Q: The target is a transposase-associated domain-containing protein from Heracleum sosnowskyi: MTSDRSWVGRYRYDESKYLTEEYKNGVDSFLKFAIDRLKDEDEGLIRCPCQKCGNEYYKDPSDVRLNLYLHGIMQWYTRWDLHGEKEPRFETGTSSGNLGYNDDNI

The starting minibinder is: PPPPPPRAAAREADRAYWLKMSPEELEHLARILLQAVELDSEEAYEEAVKAMKEGKSQEEVGELIREMKEAQQ

Here is the predicted structure of the unmutated complex.
């Protein structure tokens, strides 16, 4: 487990129908990850990966936390590509030119 | 280029969402909302339930509760 993201696929409520500690900690981990990777051009907004928004809408992190609590995260969203996670393509410097090549609009 | 998805559309979805809930489900969500904001307040819980029943958006309810948290400090 390179990143412990197994919480994303688990049922988020305990038998008393409150959020599990695992889920709450996972949401905190996601938010820290996304906030740490914010750029100035993002103006403090991140895509909301809750099941209602589906990564389609940009919201303040506090609103995203609320959505993740109320609606749950998309259960398959375990690689956070839309929040700055890099693909594990290369561990070596064989593709050191990537930084100069990524101005496309794909 | 199309702007980011409109915040109004998200608010409308939130409003429709609670208006379909049973009283028990709505009360449960209000408890979850207070967990999200980290506020231990019966007054805030009652205000959240009231605002949800009035059809306020999730963003509006969350902002209300955050303001109540700030005022209690």

Where do they meet?

A: The site combines a helical stretch of the target, including L66, Y69, L70 and H71, with loops carrying Y13, K17 to L19, K52 and E56 to K59. Every structure and outcome here is a model's prediction, untested by experiment.

Q: Take binder mutations E25Q and L29K, both in helix 2. E25 has no lasting target contact, while L29 rests on target L70. Is this mutant predicted to bind worse than the start?

A: No, about equally, so the start remains the running best. Q25 finds no partner. K29 still packs on L70 and hydrogen-bonds to its backbone, a gain perhaps offset by repulsion from target R12.

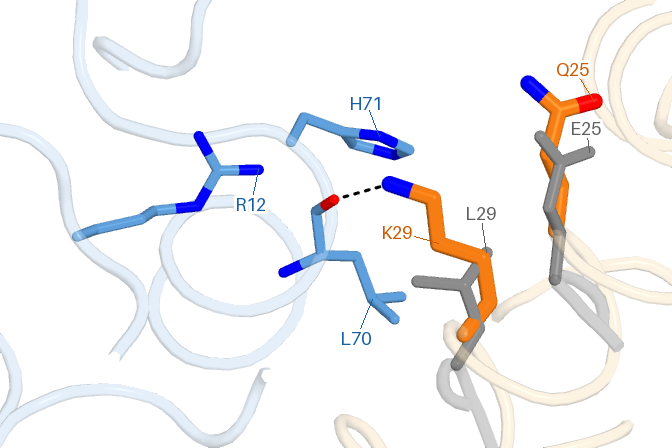
L29K and E25Q near target R12, L70 and H71, with old side chains gray, new ones orange and target residues blue. Each close-up shows one of several predicted models, with close polar atoms joined by dashes; the discussion ignores those that don't recur across predictions.

Q: Next, A13S and H28F. A13 in helix 1 grazes target K52; H28 in helix 2 packs on target Y13 and K17 and hydrogen-bonds to K17's backbone. Is predicted binding preserved?

A: No, it's reduced, and the binder's placement is uncertain. Phenylalanine cannot make histidine's hydrogen bond, which may contribute.

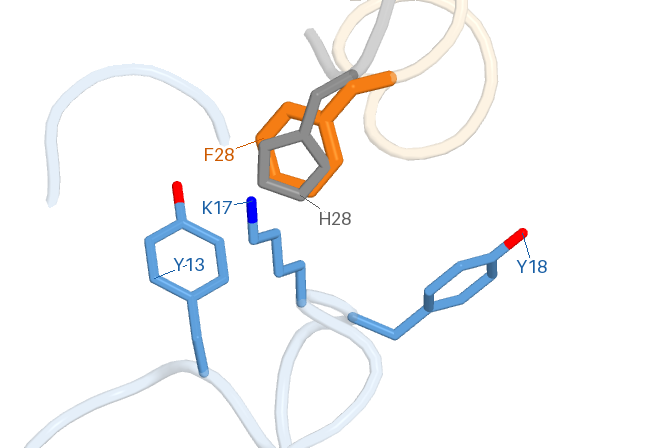
H28F with target Y13, K17 and Y18.

Q: R31 in helix 2 brushes target Y18, and I32 nestles among target Y13, Y18, L19, Y69 and L70. Tell me whether R31I with I32V gains or loses predicted affinity.

A: It loses a great deal, with no reliable binding mode. Valine may underfill that hydrophobic patch, though losing the arginine could also matter.

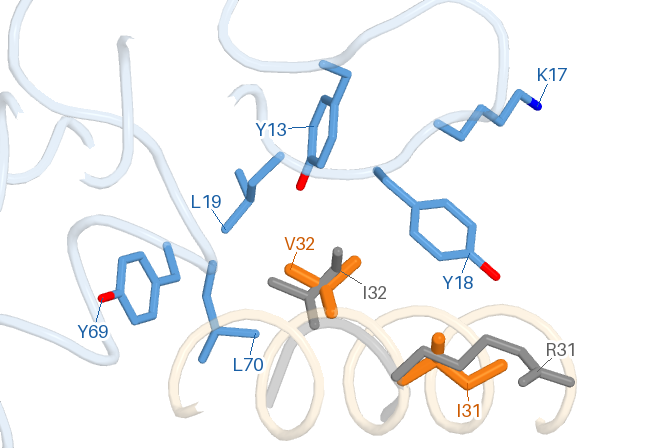
I32V and R31I with target Y13, K17, Y18, L19, Y69 and L70.

Q: P4L with I32F alters that same contact and an N-terminal proline lying on target Y58. Can it out-bind the running best in the model?

A: No, it falls far short and has no clear placement. Together with the valine mutant, this suggests the patch suits isoleucine's shape, though neither mutation is isolated.

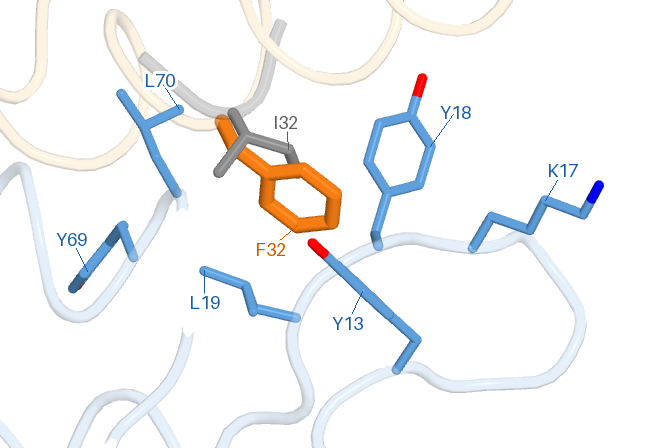
I32F, overlaid on the earlier design's pose, with target Y13, K17, Y18, L19, Y69 and L70.

Q: H28Y replaces the histidine against target Y13 and K17, and A36E a helix 2 alanine on target Y69. Is this mutant expected to bind worse?

A: Yes, worse, with an uncertain pose. Tyrosine may be too bulky for the histidine's place, or glutamate's charge may sit poorly against the aromatic ring.

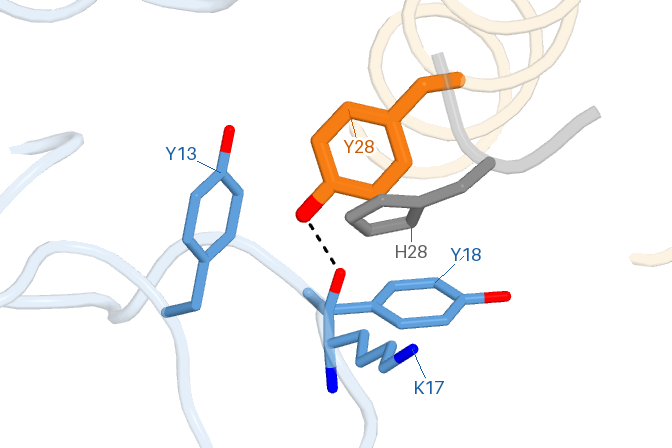
H28Y with target Y13, K17 and Y18.

Q: A10 in helix 1 only skims target K59, as R31 does target Y18. Is predicted binding preserved with A10M and R31F?

A: No, it's greatly reduced, and the model cannot place the binder reliably. Such light contacts don't explain the loss.

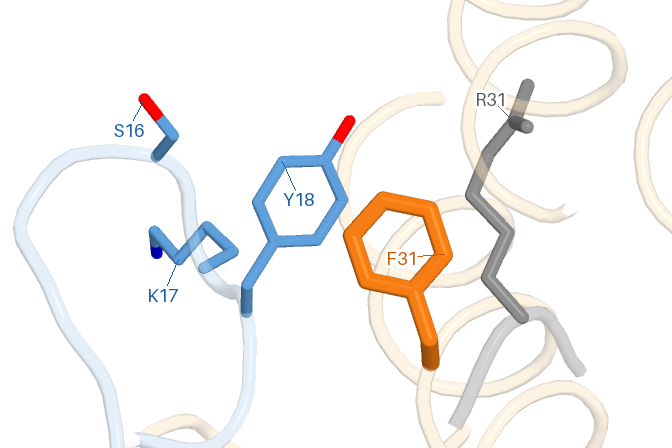
R31F with target S16, K17 and Y18.

Q: P5, in the N-terminal loop, lies on target E56 and Y57, and A10 is near target K59. Tell me whether P5K with A10K gains or loses computed affinity.

A: It loses affinity and has no dependable pose. Lysine at binder position 10 might be crowded, or repelled by K59.

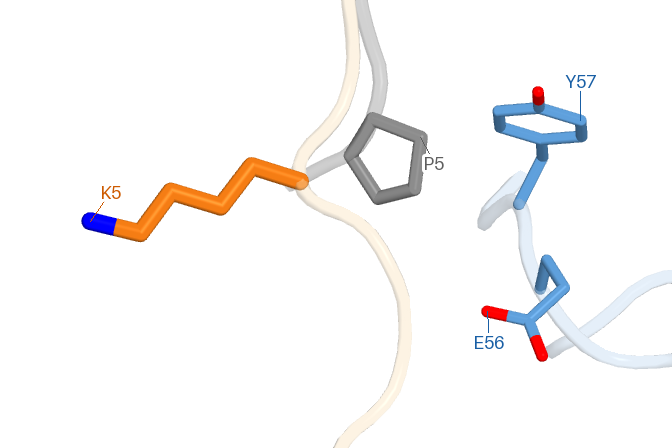
P5K, overlaid on the earlier design's pose, with target E56 and Y57.

Q: Now K56R and Q58T. Loop residue K56 has no regular partner; Q58 in helix 4 packs on target L66 and L70 and hydrogen-bonds to target N67 and H71. Can this mutant out-bind the running best?

A: Yes, it's predicted to, and becomes the running best. R56 makes no steady contact, while T58 keeps the L66 packing and H71 bond. Binder W18 now packs on H71, and binder E59 meets target D63 and forms a salt bridge with target K59. The shorter threonine may let the surfaces settle closer.

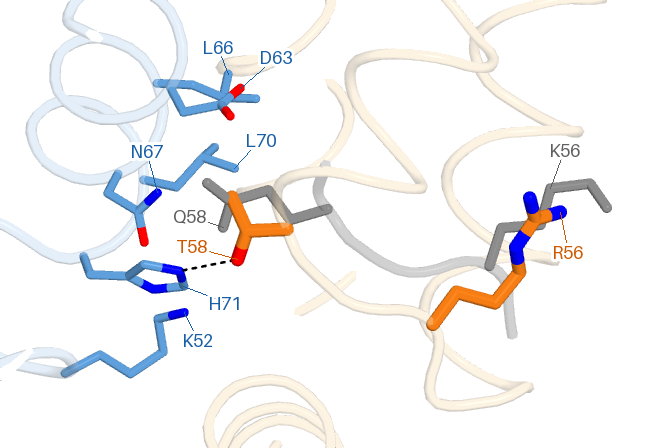
Q58T and K56R with target K52, D63, L66, N67, L70 and H71.

Q: In that design, A10 packs on target Y57, and D14 in helix 1 forms a salt bridge with target K52. Is A10V with D14F predicted to bind worse?

A: Yes, far worse, without a clear pose. Phenylalanine cannot pair with the lysine's charge, and every larger residue at position 10 has accompanied a loss.

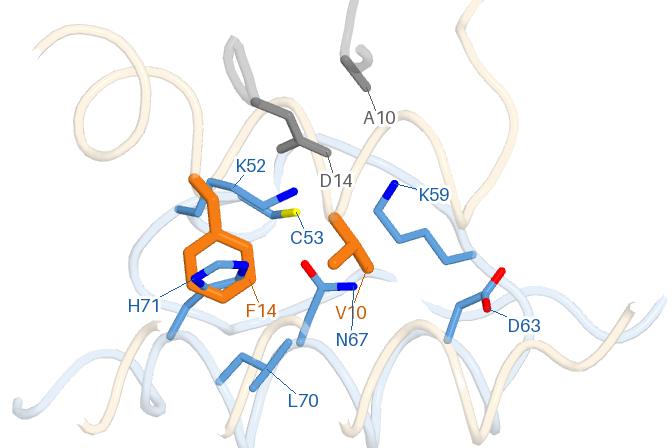
D14F and A10V, overlaid on the earlier design's pose, with target K52, C53, K59, D63, N67, L70 and H71.

Q: P5 rests on target Y57, and A36 on target Y69. Is predicted binding preserved with P5A and A36V?

A: Preserved and greatly improved, giving a new running best. A5 only grazes Y57, while V36 packs on Y69, which binder I32 releases. Binder Q35 gains packing on target Y18 and a hydrogen bond to target L19's backbone, and binder T58 bonds to target K52. Valine's extra carbons plausibly cover Y69 better, though P5A may contribute.

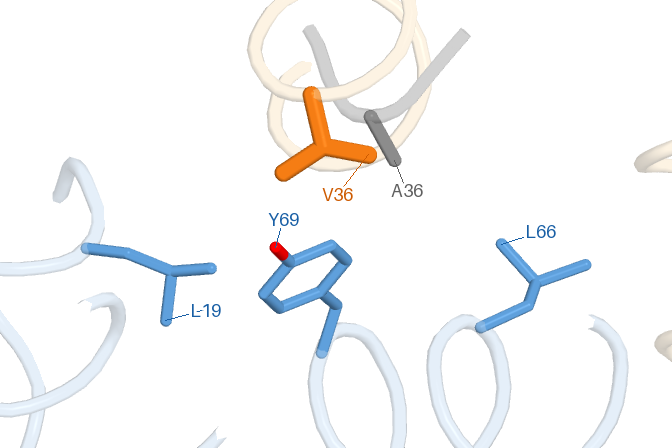
A36V with target L19, L66 and Y69.

Q: Q35N shortens the side chain reaching target Y18 and L19, and V36A restores alanine against target Y69. Tell me whether this mutant gains or loses predicted affinity.

A: It loses heavily. A36 still meets Y69 and N35 still meets Y18, but the L19 contacts vanish, probably beyond asparagine's reach. Binder H28 also loses its packing on target Y13 and K17, and new contacts elsewhere evidently don't compensate.

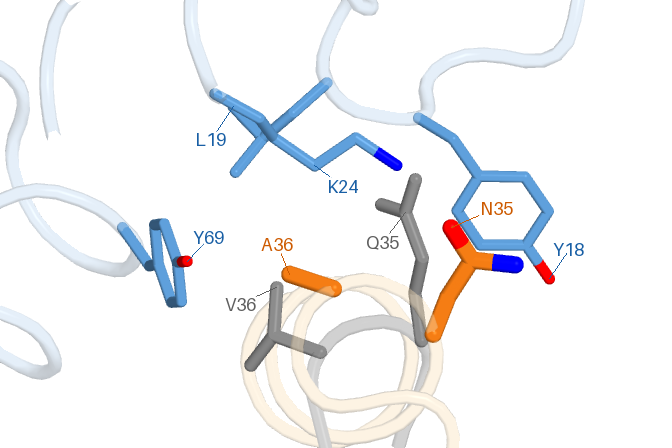
Q35N and V36A with target Y18, L19, K24 and Y69.

Q: A5 lightly touches target Y57, and M52 in helix 3 lightly touches target L70. Can A5R with M52S out-bind the running best in the model?

A: No, it falls far short. The binder sits differently, with R5 skimming target E43 and S52 making no lasting contact. Methionine may support the binder's own helix packing in a way serine cannot.

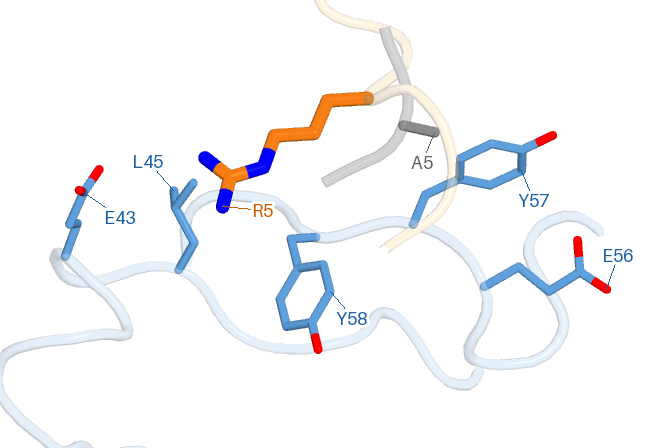
A5R with target E43, L45, E56, Y57 and Y58.

Q: In helix 2, L29 packs on target L70, and L33 grazes target L66 and L70. Is L29M with L33Q expected to bind worse?

A: Yes, far worse, with no trustworthy placement. Position 29 tolerated lysine, so polar glutamine beside those target leucines is the likelier cause.

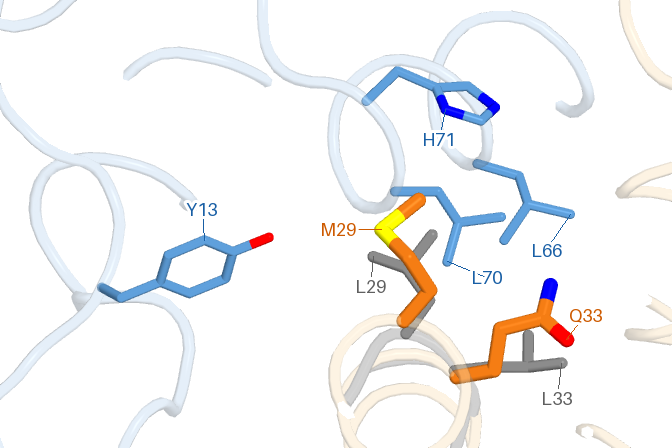
L29M and L33Q with target Y13, L66, L70 and H71.

Q: P4 now lies on target L45 and Y58, while R31 brushes target Y18. Is predicted binding preserved with P4F and R31Y?

A: No, it drops steeply and the pose is uncertain. Proline's rigidity may matter, as may arginine's charge: each mutant lacking R31 has fared poorly.

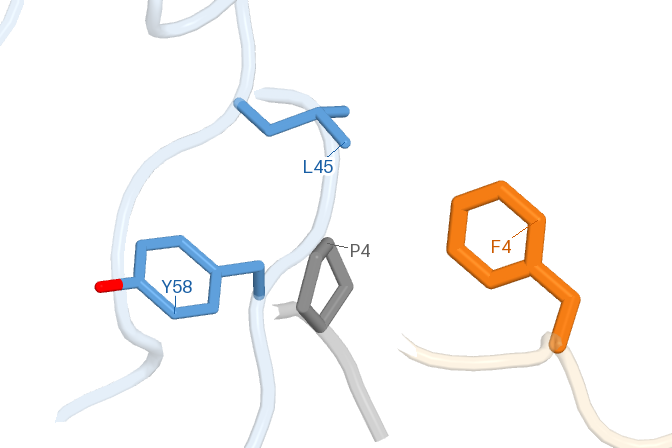
P4F, overlaid on the earlier design's pose, with target L45 and Y58.

Q: P3 has no steady partner, and M52 just reaches target L70. Tell me whether P3L with M52I gains or loses computed affinity.

A: It loses a lot, and no reliable pose emerges. The contacts don't explain this; branched isoleucine might disturb the binder's fold.

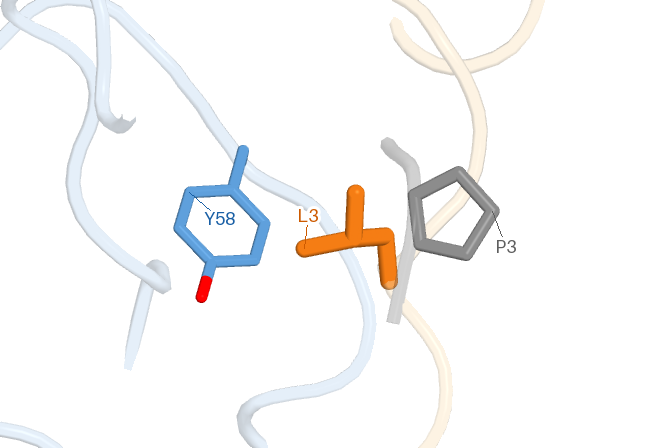
P3L with target Y58.

Q: P4M replaces the proline on target L45 and Y58. E59Y replaces a helix 4 glutamate that pairs with target K59, hydrogen-bonds to target N67 and packs against like-charged target D63. Can this mutant out-bind the running best?

A: No, it's predicted to fall far short, with doubtful placement. Tyrosine would remove the repulsion but also the salt bridge, and losing P4 may add to the cost.

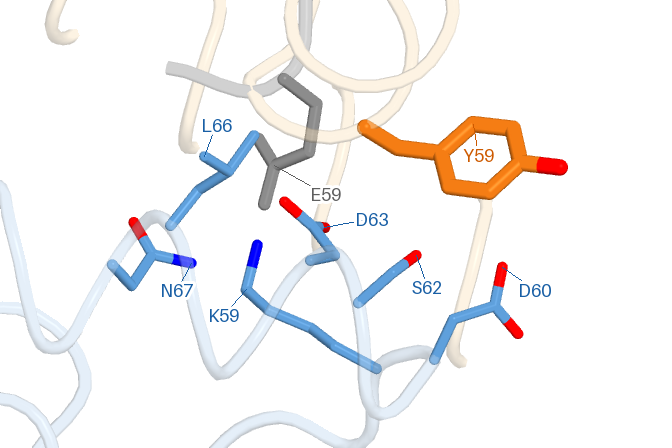
E59Y with target K59, D60, S62, D63, L66 and N67.

Q: A5 skims target Y57, and Y45 in helix 3 has no lasting target contact. Is A5R with Y45F predicted to bind worse?

A: No, better, and it becomes the running best. R5 packs on target E56 and Y57, making a salt bridge and a backbone-to-backbone hydrogen bond with E56. F45 stays off the interface, and binder T58 loses its bond to target K52. The charge pairing plausibly helps, which points to M52S in the earlier A5R loss, though Y45F's share is unknown.

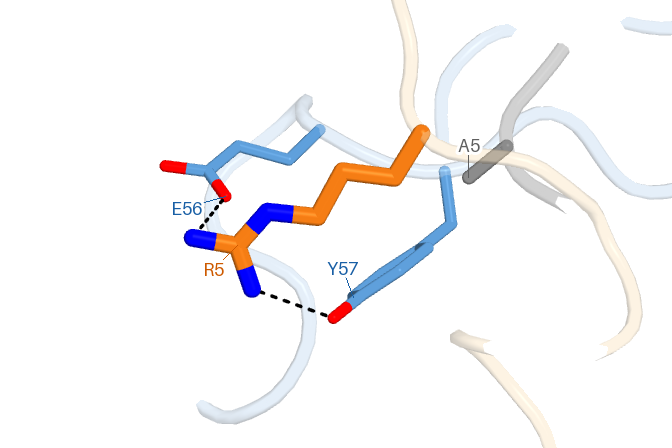
A5R with target E56 and Y57.

Q: L33 grazes target L66 and L70, and K50 in helix 3 has no regular partner. Is predicted binding preserved with L33A and K50R?

A: No, it's greatly reduced, although A33 still grazes both leucines and R50 finds no partner. Binder I32 and V36 gain packing, but binder T58 and E59 lose their hydrogen bonds to target H71 and N67. Leucine may brace the helices so that those residues line up.

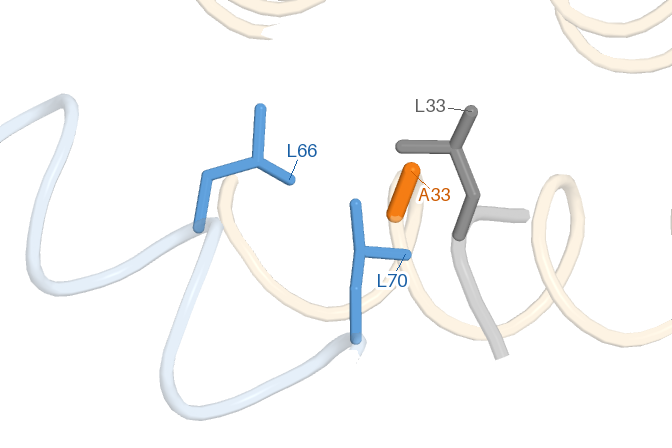
L33A with target L66 and L70.

Q: Which design comes out best?

A: The one carrying P5R, A36V, Y45F, K56R and Q58T. It has a confidently modelled interface and is predicted to bind far better than the start: PPPPRPRAAAREADRAYWLKMSPEELEHLARILLQVVELDSEEAFEEAVKAMKEGRSTEEVGELIREMKEAQQ

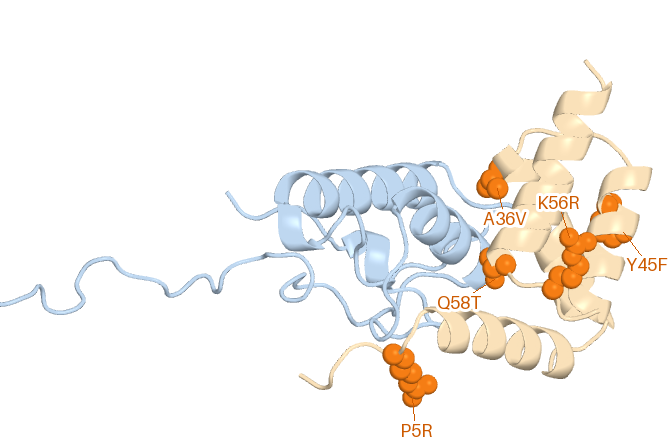
The whole final complex, target pale blue and binder pale orange, with side chains that differ from the start as orange spheres.

Q: What does this target want from a binder?

A: The predictions favor a closely fitted hydrophobic center: binder I32 among target Y13, Y18, L19 and L70, and V36 on target Y69. Around it, they favor hydrogen bonds from binder H28 and Q35 to the target backbone at K17 and L19, and from a compact T58 to target H71. Complementary charges complete the interface, with binder R5, D14 and E59 facing target E56, K52 and K59, respectively.

They disfavor resizing I32, enlarging A10 or H28, shortening Q35, swapping D14 or E59 for aromatics, and replacing P4, R31, L33 or M52, even though the last three make little target contact. Because the mutations come in pairs, each single-position preference remains an inference.